# Fitting a minibinder to a helix-turn-helix regulator

This site on a Sphingobacterium helix-turn-helix transcriptional regulator poses a mixed chemical problem. Nonpolar patches lie among charged side chains and exposed backbone, so a binder must cover greasy surface while finding partners for the polar groups it shields from water.

Target sequence: MEKITKFSLYSINKIKYRRCVCGKSAYQLALDIKKSKNYISSAENPNSPNRINIADYPLIADELGCEIDDITPPDDWQVSDSHDKVDKVVVSLSDPAFVLEVLEGIKASPKAEVLEDLDKLYKHLSTKDANEKAVIKKVWEEFRKN

The starting binder has 84 residues and three helices: MSSREAERIVRALERLAELLGDFDNVIADEFLIVLFKLHFILRSEGDEESRRLARRVGRLIRRGERVRARKLAELEREEERAAR

Here is the predicted structure of the unmutated complex.
Amino acid sequence: MEKITKFSLYSINKIKYRRCVCGKSAYQLALDIKKSKNYISSAENPNSPNRINIADYPLIADELGCEIDDITPPDDWQVSDSHDKVDKVVVSLSDPAFVLEVLEGIKASPKAEVLEDLDKLYKHLSTKDANEKAVIKKVWEEFRKN
Amino acid sequence: MSSREAERIVRALERLAELLGDFDNVIADEFLIVLFKLHFILRSEGDEESRRLARRVGRLIRRGERVRARKLAELEREEERAAR
Repeated sequence: MEKITKFSLYSINKIKYRRCVCGKSAYQLALDIKKSKNYISSAENPNSPNRINIADYPLIADELGCEIDDITPPDDWQVSDSHDKVDKVVVSLSDPAFVLEVLEGIKASPKAEVLEDLDKLYKHLSTKDANEKAVIKKVWEEFRKN
Repeated sequence: MSSREAERIVRALERLAELLGDFDNVIADEFLIVLFKLHFILRSEGDEESRRLARRVGRLIRRGERVRARKLAELEREEERAAR
């Protein structure tokens, strides 16, 4: 597990929360802010020293429909809290506490969004991935039913 | 969504995970957001069957996160070797 500043870790976890509320994958957020495809996912990787550059925070906040203050530490943090290095404990998408927090932030069921996401998966696969594509189509059909 | 529909979806996604194998990082990211949204839908139903299905989806999420972390670590090691 890598070490990172408390400031960077706080912001990475808040950005992860906000992108999940918006229903965006790490890949999609990276594209939306015109960064490399792995920029966000690398920052979210506990085994990577990479972080999200503070210069990108305005674009990220705008894209996620929030304020910079929503993804930066509170003003009352001590200097040591902002500079001390800690284990890069990035929240898991399967963590029950995280899921409940996102539930409070989401206003509507993401069923329609899942159809778009499955279409993206389908398009990422080649003609050689016929079995995978068939499974995606089955999932798509099940979600489409009322 | 019915419990039967949900179980068919979860089984299909479990099959998809096996078929994708050691998938690249972009596919992992797009798969993870689908799994997360399904996890959210199942957790919001509140019944015991949906919670059981949500736990199955949680295992897929953890697998996908491990694959993503491994692929990124491989890319970073390659970049470090190439750096001059």

All structures and outcomes here come from computation, not measurement. Each variant is compared with the parent sequence, meaning the best design so far, and every change is to the binder.

## Helix 1 and the target's C-terminal helix

What does R15E do, where the binder's Arg15 only grazes target Val135?

Result: Predicted affinity is higher, and R15E joins the parent sequence. Glu15 rests against target Val135 and forms a salt bridge with Lys138. An acid probably suits the neighbouring lysine better than another positive charge does.

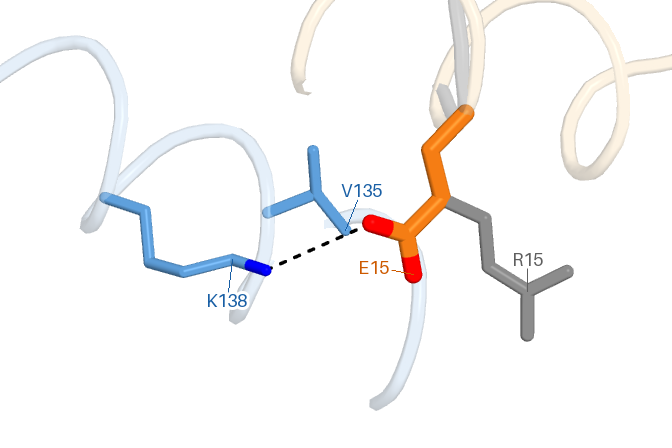
R15E beside target Val135 and Lys138, with the old side chain gray, the new one orange and target residues blue. Only one of the repeated predictions is pictured each time, with dashes for its possible hydrogen bonds; some don't hold up in repeat predictions, and the text doesn't count them.

How does I9F fare, given that the binder's Ile9 lies against target Glu142 and Phe143?

Result: The change is predicted to be harmful. Phe9 meets target Val114, Val139 and Phe143, while binder Leu16, Leu19 and Leu20 lose contacts around target Asn131 and Glu132. The larger ring may shift helix 1.

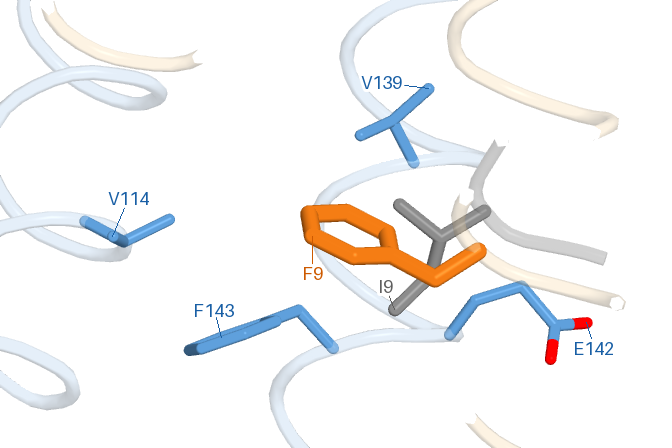
I9F with target Val114, Val139, Glu142 and Phe143.

## Contacts along helices 1 and 2

What follows from L19I/I27E/I33R/F36Y? Binder Leu19 touches target Asn131 and Glu132, Ile27 meets target Leu125, and Ile33 covers target Gly23 to Ser25 and Asp117. Binder Phe36 sits in a pocket of target Cys20, Leu93, Phe98, Val99 and Val102.

Result: Predicted affinity is far lower, and no reliable binding arrangement emerges. Three changes put polar groups at packing positions, a plausible cost, but none can be blamed individually.

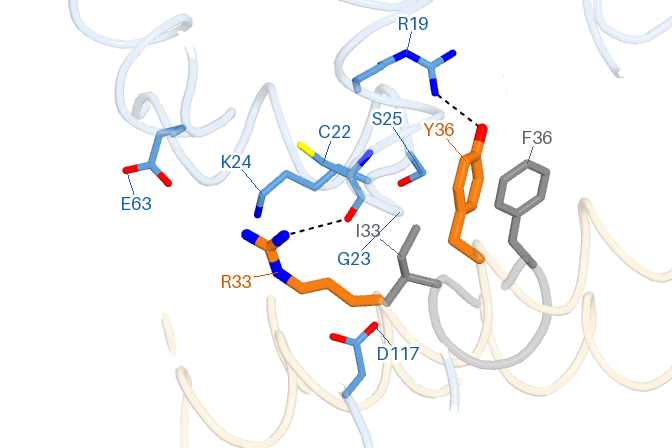
F36Y and I33R with target Arg19, Gly23, Lys24, Ser25 and Asp117.

What about L19A/V26E, which shortens binder Leu19 beside target Asn131 and Glu132 and replaces Val26, a neighbour of target Tyr27, Lys37 and His124?

Result: The pair is predicted to be harmless, with no gain, and is not kept. Glu26 forms a salt bridge with target Lys37 but leaves His124, and Ala19 touches only target Glu132. The new charge pair may offset lost packing.

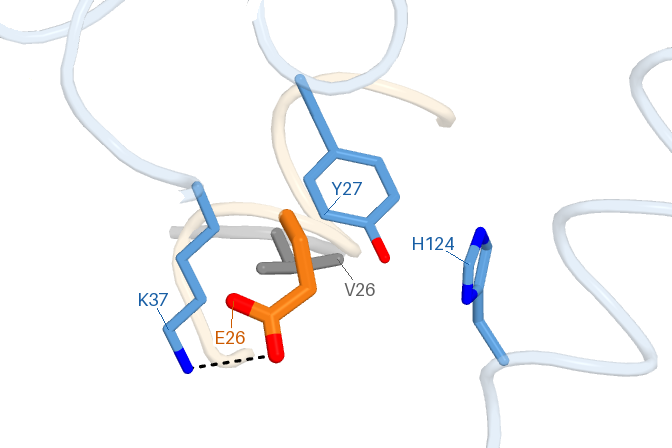
V26E with target Tyr27, Lys37 and His124.

How does L16Y affect the spot where binder Leu16 meets target Glu132 and Ile136?

Result: This variant has lower predicted affinity. Tyr16 keeps both partners and adds target Leu121 and Val135, while binder Leu20 and Glu30 lose contacts. Accommodating the bulky phenol may cost more than its extra reach returns.

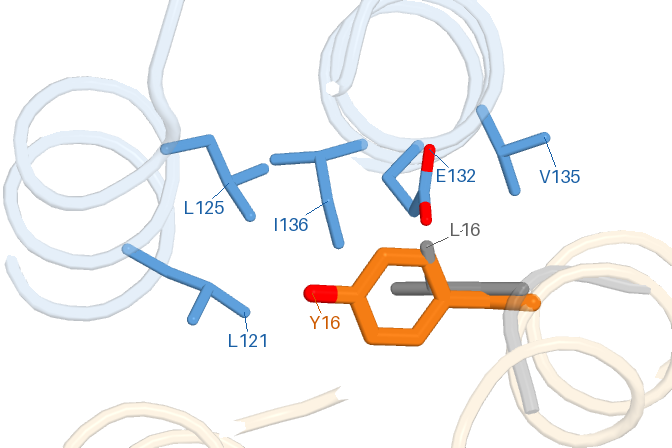
L16Y with target Leu121, Glu132, Val135 and Ile136.

What happens with E5R/V26E? Binder Glu5 hydrogen-bonds to target Asn146, and Val26 lies against target Tyr27, Lys37 and His124.

Result: Predicted affinity is about unchanged, so the parent sequence stays. Arg5 keeps the hydrogen bond and pairs with target Glu142, while Glu26 pairs with target Lys37. Exposed salt bridges often barely repay the cost of displacing water, which may apply here.

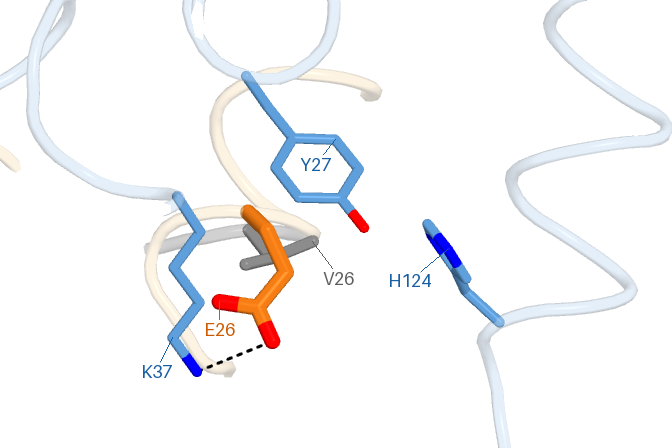
V26E among target Tyr27, Lys37 and His124.

How does I33V/F40R compare? Binder Ile33 covers target Gly23 to Ser25 and Asp117, while Phe40 rests on target Val102, Leu103, Ile106 and Pro110.

Result: The pair is predicted to be very harmful. Val33 retains the same partners, but Arg40 keeps only target Ile106, hydrogen-bonding to its backbone. A charge on this nonpolar patch is the likelier cause, although it is not tested alone.

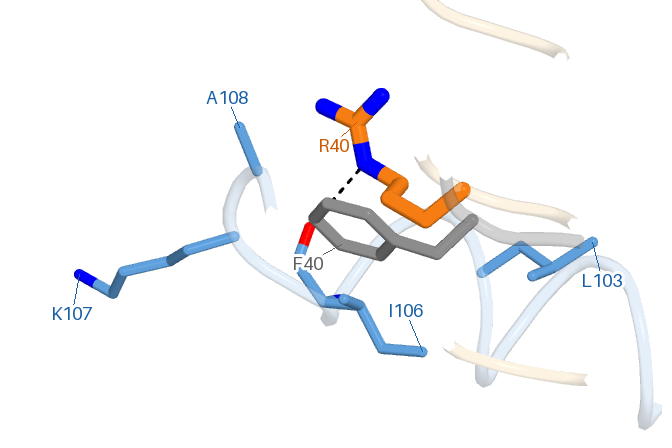
F40R with target Leu103, Ile106, Lys107 and Ala108.

## The polar contacts of helix 3

What does E65K/E76K do? Binder Glu65 hydrogen-bonds to target Ser92 and the Leu93 backbone, and Glu76 to target Ser42, Ser48 and Asn50.

Result: Predicted affinity is much lower, and the binder cannot be placed with confidence. Lysine's charged amine cannot accept hydrogen bonds as a carboxylate does, so either or both polar attachments may be lost.

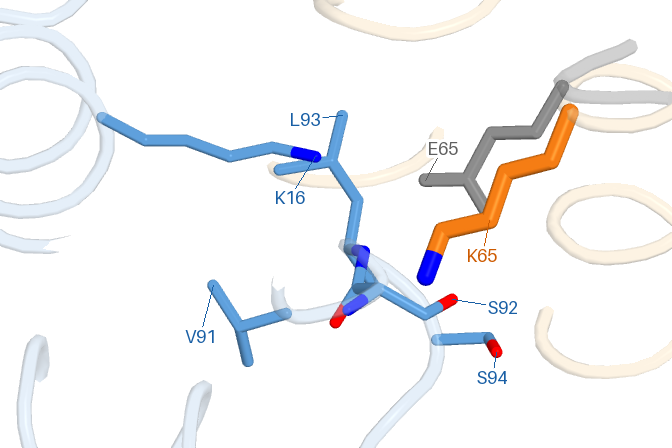
E65K with target Lys16, Ser92 and Leu93.

What is the effect of L20M/E30Y/E65Q/E76A? Besides the same two helix 3 glutamates, it replaces binder Leu20, which touches target Glu132, and binder Glu30, which hydrogen-bonds to target Ser25 and leans on Tyr27.

Result: Together these changes are predicted to be severely harmful, leaving no dependable model of the complex. Alanine cannot reproduce the hydrogen bonds of binder Glu76, and tyrosine may crowd position 30, but the four effects cannot be separated.

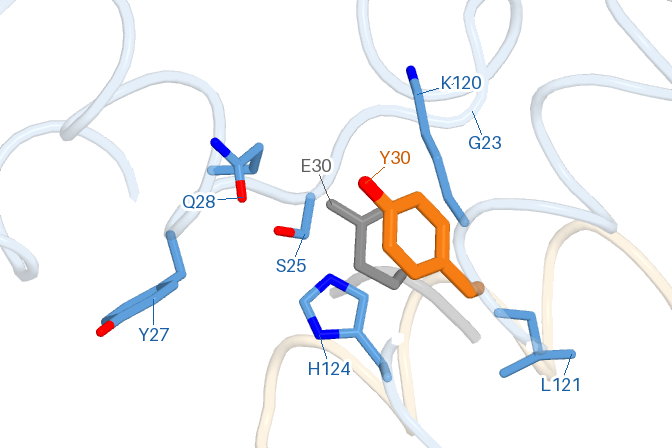
E30Y with target Ser25, Tyr27, Lys120, Leu121 and His124.

## Helix 2 and its flanks

How does F36N fare in the pocket where binder Phe36 meets target Cys20, Leu93, Phe98, Val99 and Val102?

Result: With this single change, predicted affinity is far lower and the binder's position becomes uncertain. A small polar amide probably leaves the greasy pocket underfilled while finding few hydrogen-bond partners there.

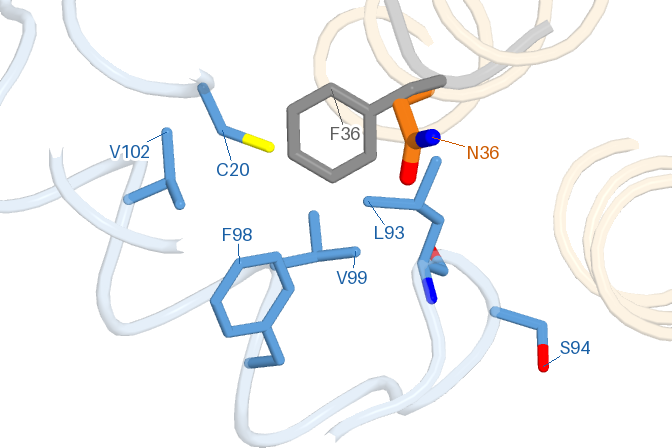
F36N with target Cys20, Leu93, Phe98, Val99 and Val102.

What about D29L/F36Y? Binder Asp29 touches target Tyr27 and hydrogen-bonds to its backbone, while binder Phe36 occupies the pocket just described.

Result: The pair is predicted to be very harmful, and no convincing complex forms. Leucine cannot make the side-chain hydrogen bond, and tyrosine may bury an unpaired hydroxyl. Both variants containing F36Y fare badly, but each also carries other changes.

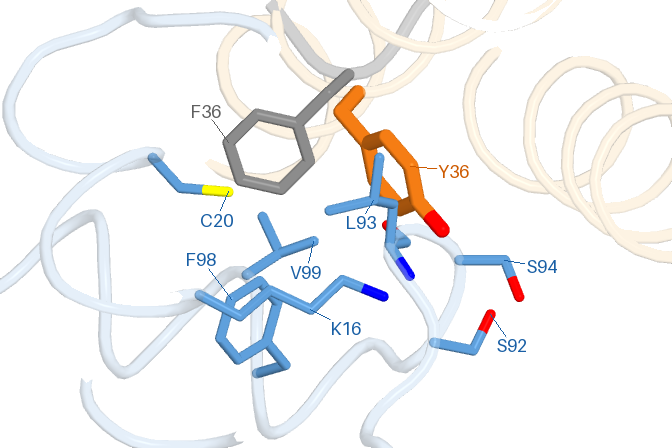
F36Y with target Cys20, Leu93, Phe98 and Val99.

What comes of E5R/V26E/H39Q/G58A? Binder Glu5 bonds to target Asn146, and Val26 meets target Tyr27, Lys37 and His124. Binder His39 hydrogen-bonds to the target's Leu93 backbone and touches its Ser94 and Val99, while binder Gly58 scarcely reaches that serine.

Result: Predicted affinity is higher, and all four changes enter the parent sequence. Arg5 and Glu26 form salt bridges with target Glu142 and Lys37 respectively, Gln39 preserves the backbone bond, and Ala58 settles against target Ser94. Since E5R/V26E alone makes little difference, the gain likely involves H39Q, G58A or both, perhaps through a closer fit around that serine.

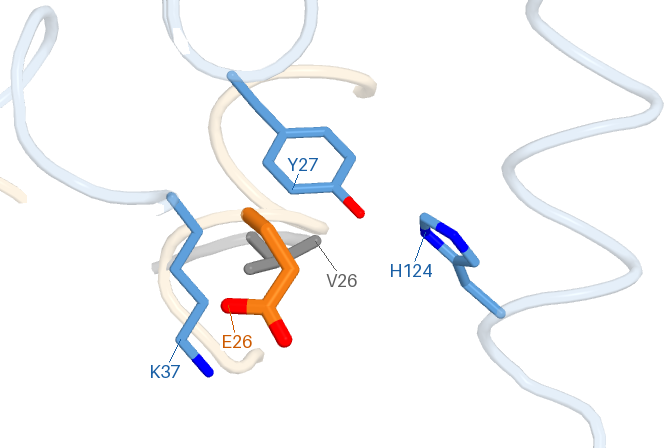
V26E beside target Tyr27, Lys37 and His124.

How does E30Q/K37A compare? Binder Glu30 now lies against target Tyr27 and Leu121. The binder's own Lys37 hydrogen-bonds to the target's Gly23 backbone, runs along its Pro110 and Val114, and forms salt bridges with its Glu113 and Asp117.

Result: Predicted affinity is far lower, with no trustworthy placement of the binder. Alanine cannot replace the lysine's polar network, which is a likely reason, though E30Q may contribute.

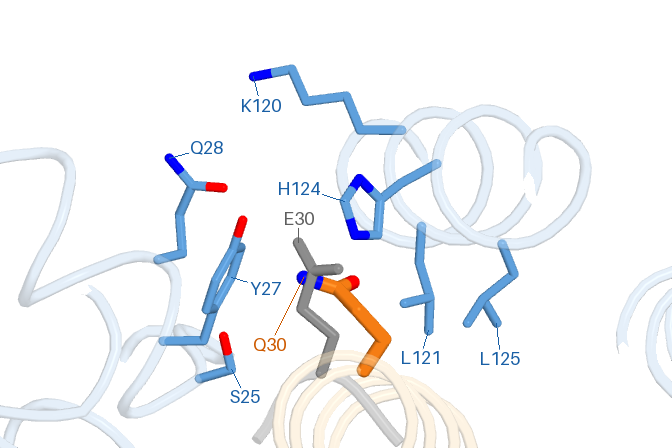
E30Q with target Ser25, Tyr27, Leu121 and His124.

What does E30Y/F36K/A58V/R68Q do? In the binder, Glu30 touches target Tyr27 and Leu121, Phe36 fills its nonpolar pocket, Ala58 meets target Ser94, and Arg68 just brushes target Ser41.

Result: The combination is predicted to be highly harmful, and its binding geometry is unresolved. Lysine in the pocket is a natural suspect given the outcome of F36N, but the other changes may add to the loss.

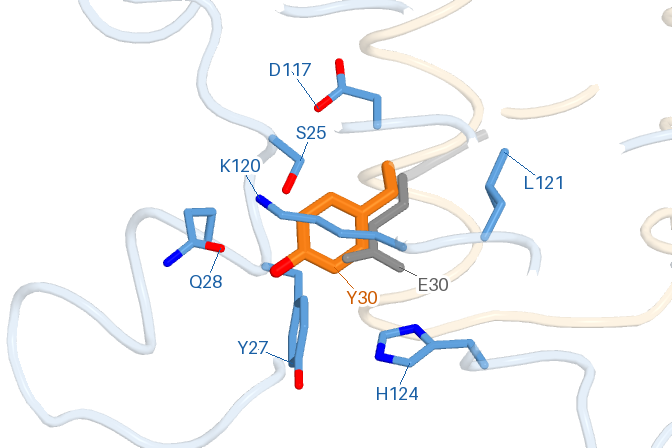
E30Y with target Tyr27, Asp117, Lys120, Leu121 and His124.

What follows from R5E/E26D? Binder Arg5 pairs with target Glu142 and touches Lys145, while binder Glu26 pairs with target Lys37 and touches Tyr27.

Result: Predicted affinity is lower. Glu5 loses the salt bridge and hardly reaches the target, whereas Asp26 keeps its bridge and adds a hydrogen bond to target His124. The contacts point toward position 5, although the shorter acid at 26 could also carry a cost.

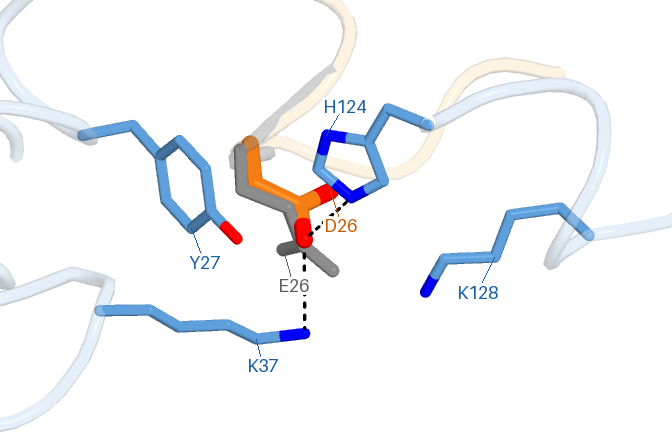
E26D with target Tyr27, Lys37, His124 and Lys128.

How does E30S fare alone, where binder Glu30 spans target Tyr27 and Leu121?

Result: The change is predicted to be harmful. Ser30 reaches only target Leu121, and binder Asn25, Glu26 and Phe40 each lose some packing. Serine is probably too short to bridge the two target residues.

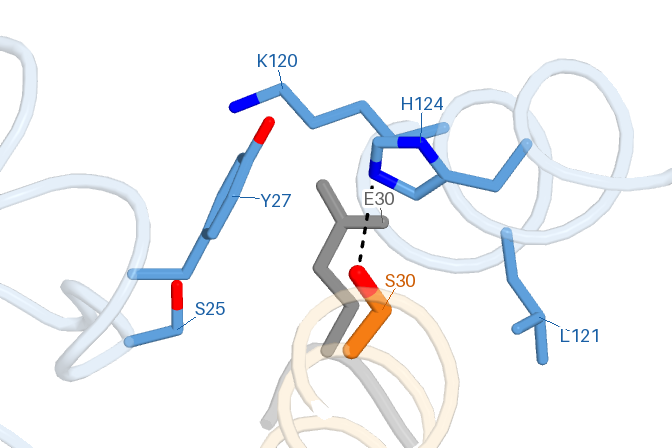
E30S with target Ser25, Tyr27, Leu121 and His124.

What is the effect of L38I/F40V? Binder Leu38 lightly touches target Phe143, and Phe40 covers target Val102, Leu103, Ile106 and Pro110.

Result: The pair is predicted to be helpful and is carried into the parent sequence. Ile38 contacts target Val114, Val40 fits against target Val99, Leu103 and Pro110, and binder Ile41 gains target Lys111. Compact, branched nonpolar side chains may seat the helix better, though neither change is isolated.

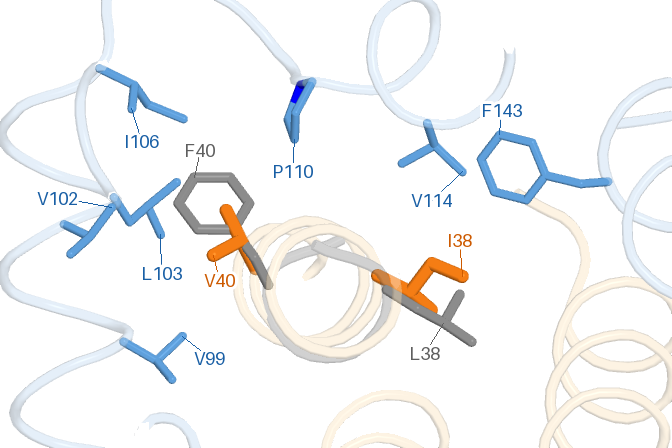
F40V and L38I with target Val99, Leu103, Pro110, Val114 and Phe143.

What happens with R4E/N25L, where binder Arg4 has no lasting target contact and binder Asn25 only skims target Asn38?

Result: Predicted affinity is essentially the same, and the parent sequence is retained. Glu4 still has no steady partner and Leu25 remains at the edge of target Asn38, so both positions probably contribute little.

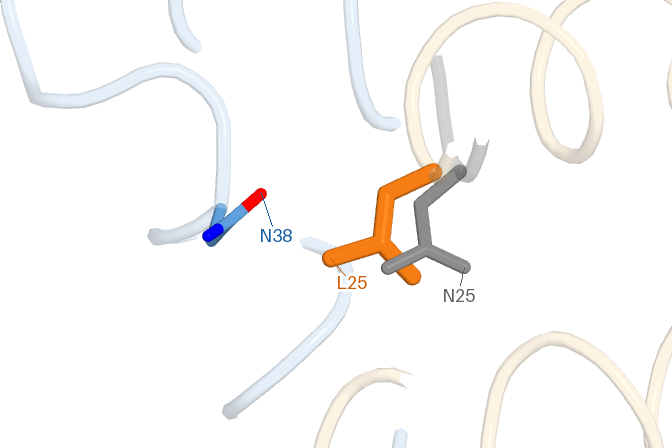
N25L beside target Asn38.

How does D29R/F31W/R68I/E76T compare? Binder Asp29 bonds to the target's Tyr27 backbone, and Phe31 touches target Leu121. Binder Arg68 sits near the like charges of target Lys16 and Arg19, and binder Glu76 bonds to target Ser42, Ser48 and Asn50.

Result: This variant has much lower predicted affinity and no well-defined complex. Replacing two hydrogen-bonding acids may outweigh any relief of repulsion at position 68, and the larger tryptophan could also interfere.

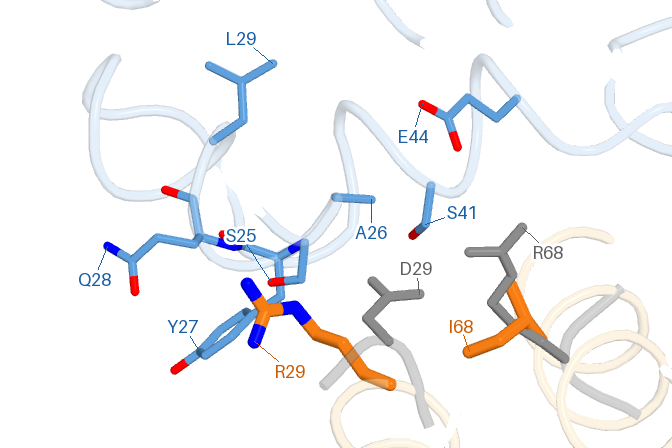
D29R and R68I with target Ser25, Tyr27, Ser41 and Glu44.

## The whole interface

The best design carries E5R/R15E/V26E/L38I/H39Q/F40V/G58A, and its predicted affinity is far higher than that of the start, with a confidently modelled interface.

Final sequence: MSSRRAERIVRALEELAELLGDFDNEIADEFLIVLFKIQVILRSEGDEESRRLARRVARLIRRGERVRARKLAELEREEERAAR

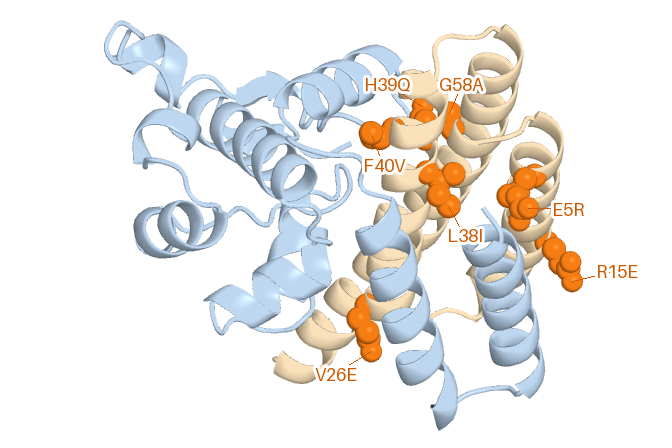
The final complex, with the target pale blue, the binder pale orange and side chains that differ from the start as orange spheres.

The predictions favor a nonpolar core on binder helix 2. Phenylalanine at 36 has the clearest support, and isoleucine at 38 with valine at 40 works well as a pair. Around that core, the favored designs keep binder Lys37 against target Glu113 and Asp117, Asp29 at the target's Tyr27 backbone, and the reach of glutamate at 30. On binder helix 3, they keep Glu65 and Glu76 as hydrogen-bond acceptors. The evidence for positions 29, 37, 65 and 76 comes only from combined changes.

Toward the edges, the predictions favor glutamate at 15, facing target Lys138, and binder Arg5, Glu26, Gln39 and Ala58 as a group. They disfavor the aromatic replacements tried at 9 and 16, polar or charged side chains at 36 and probably 40, and combinations that strip away the binder's hydrogen-bonding acids.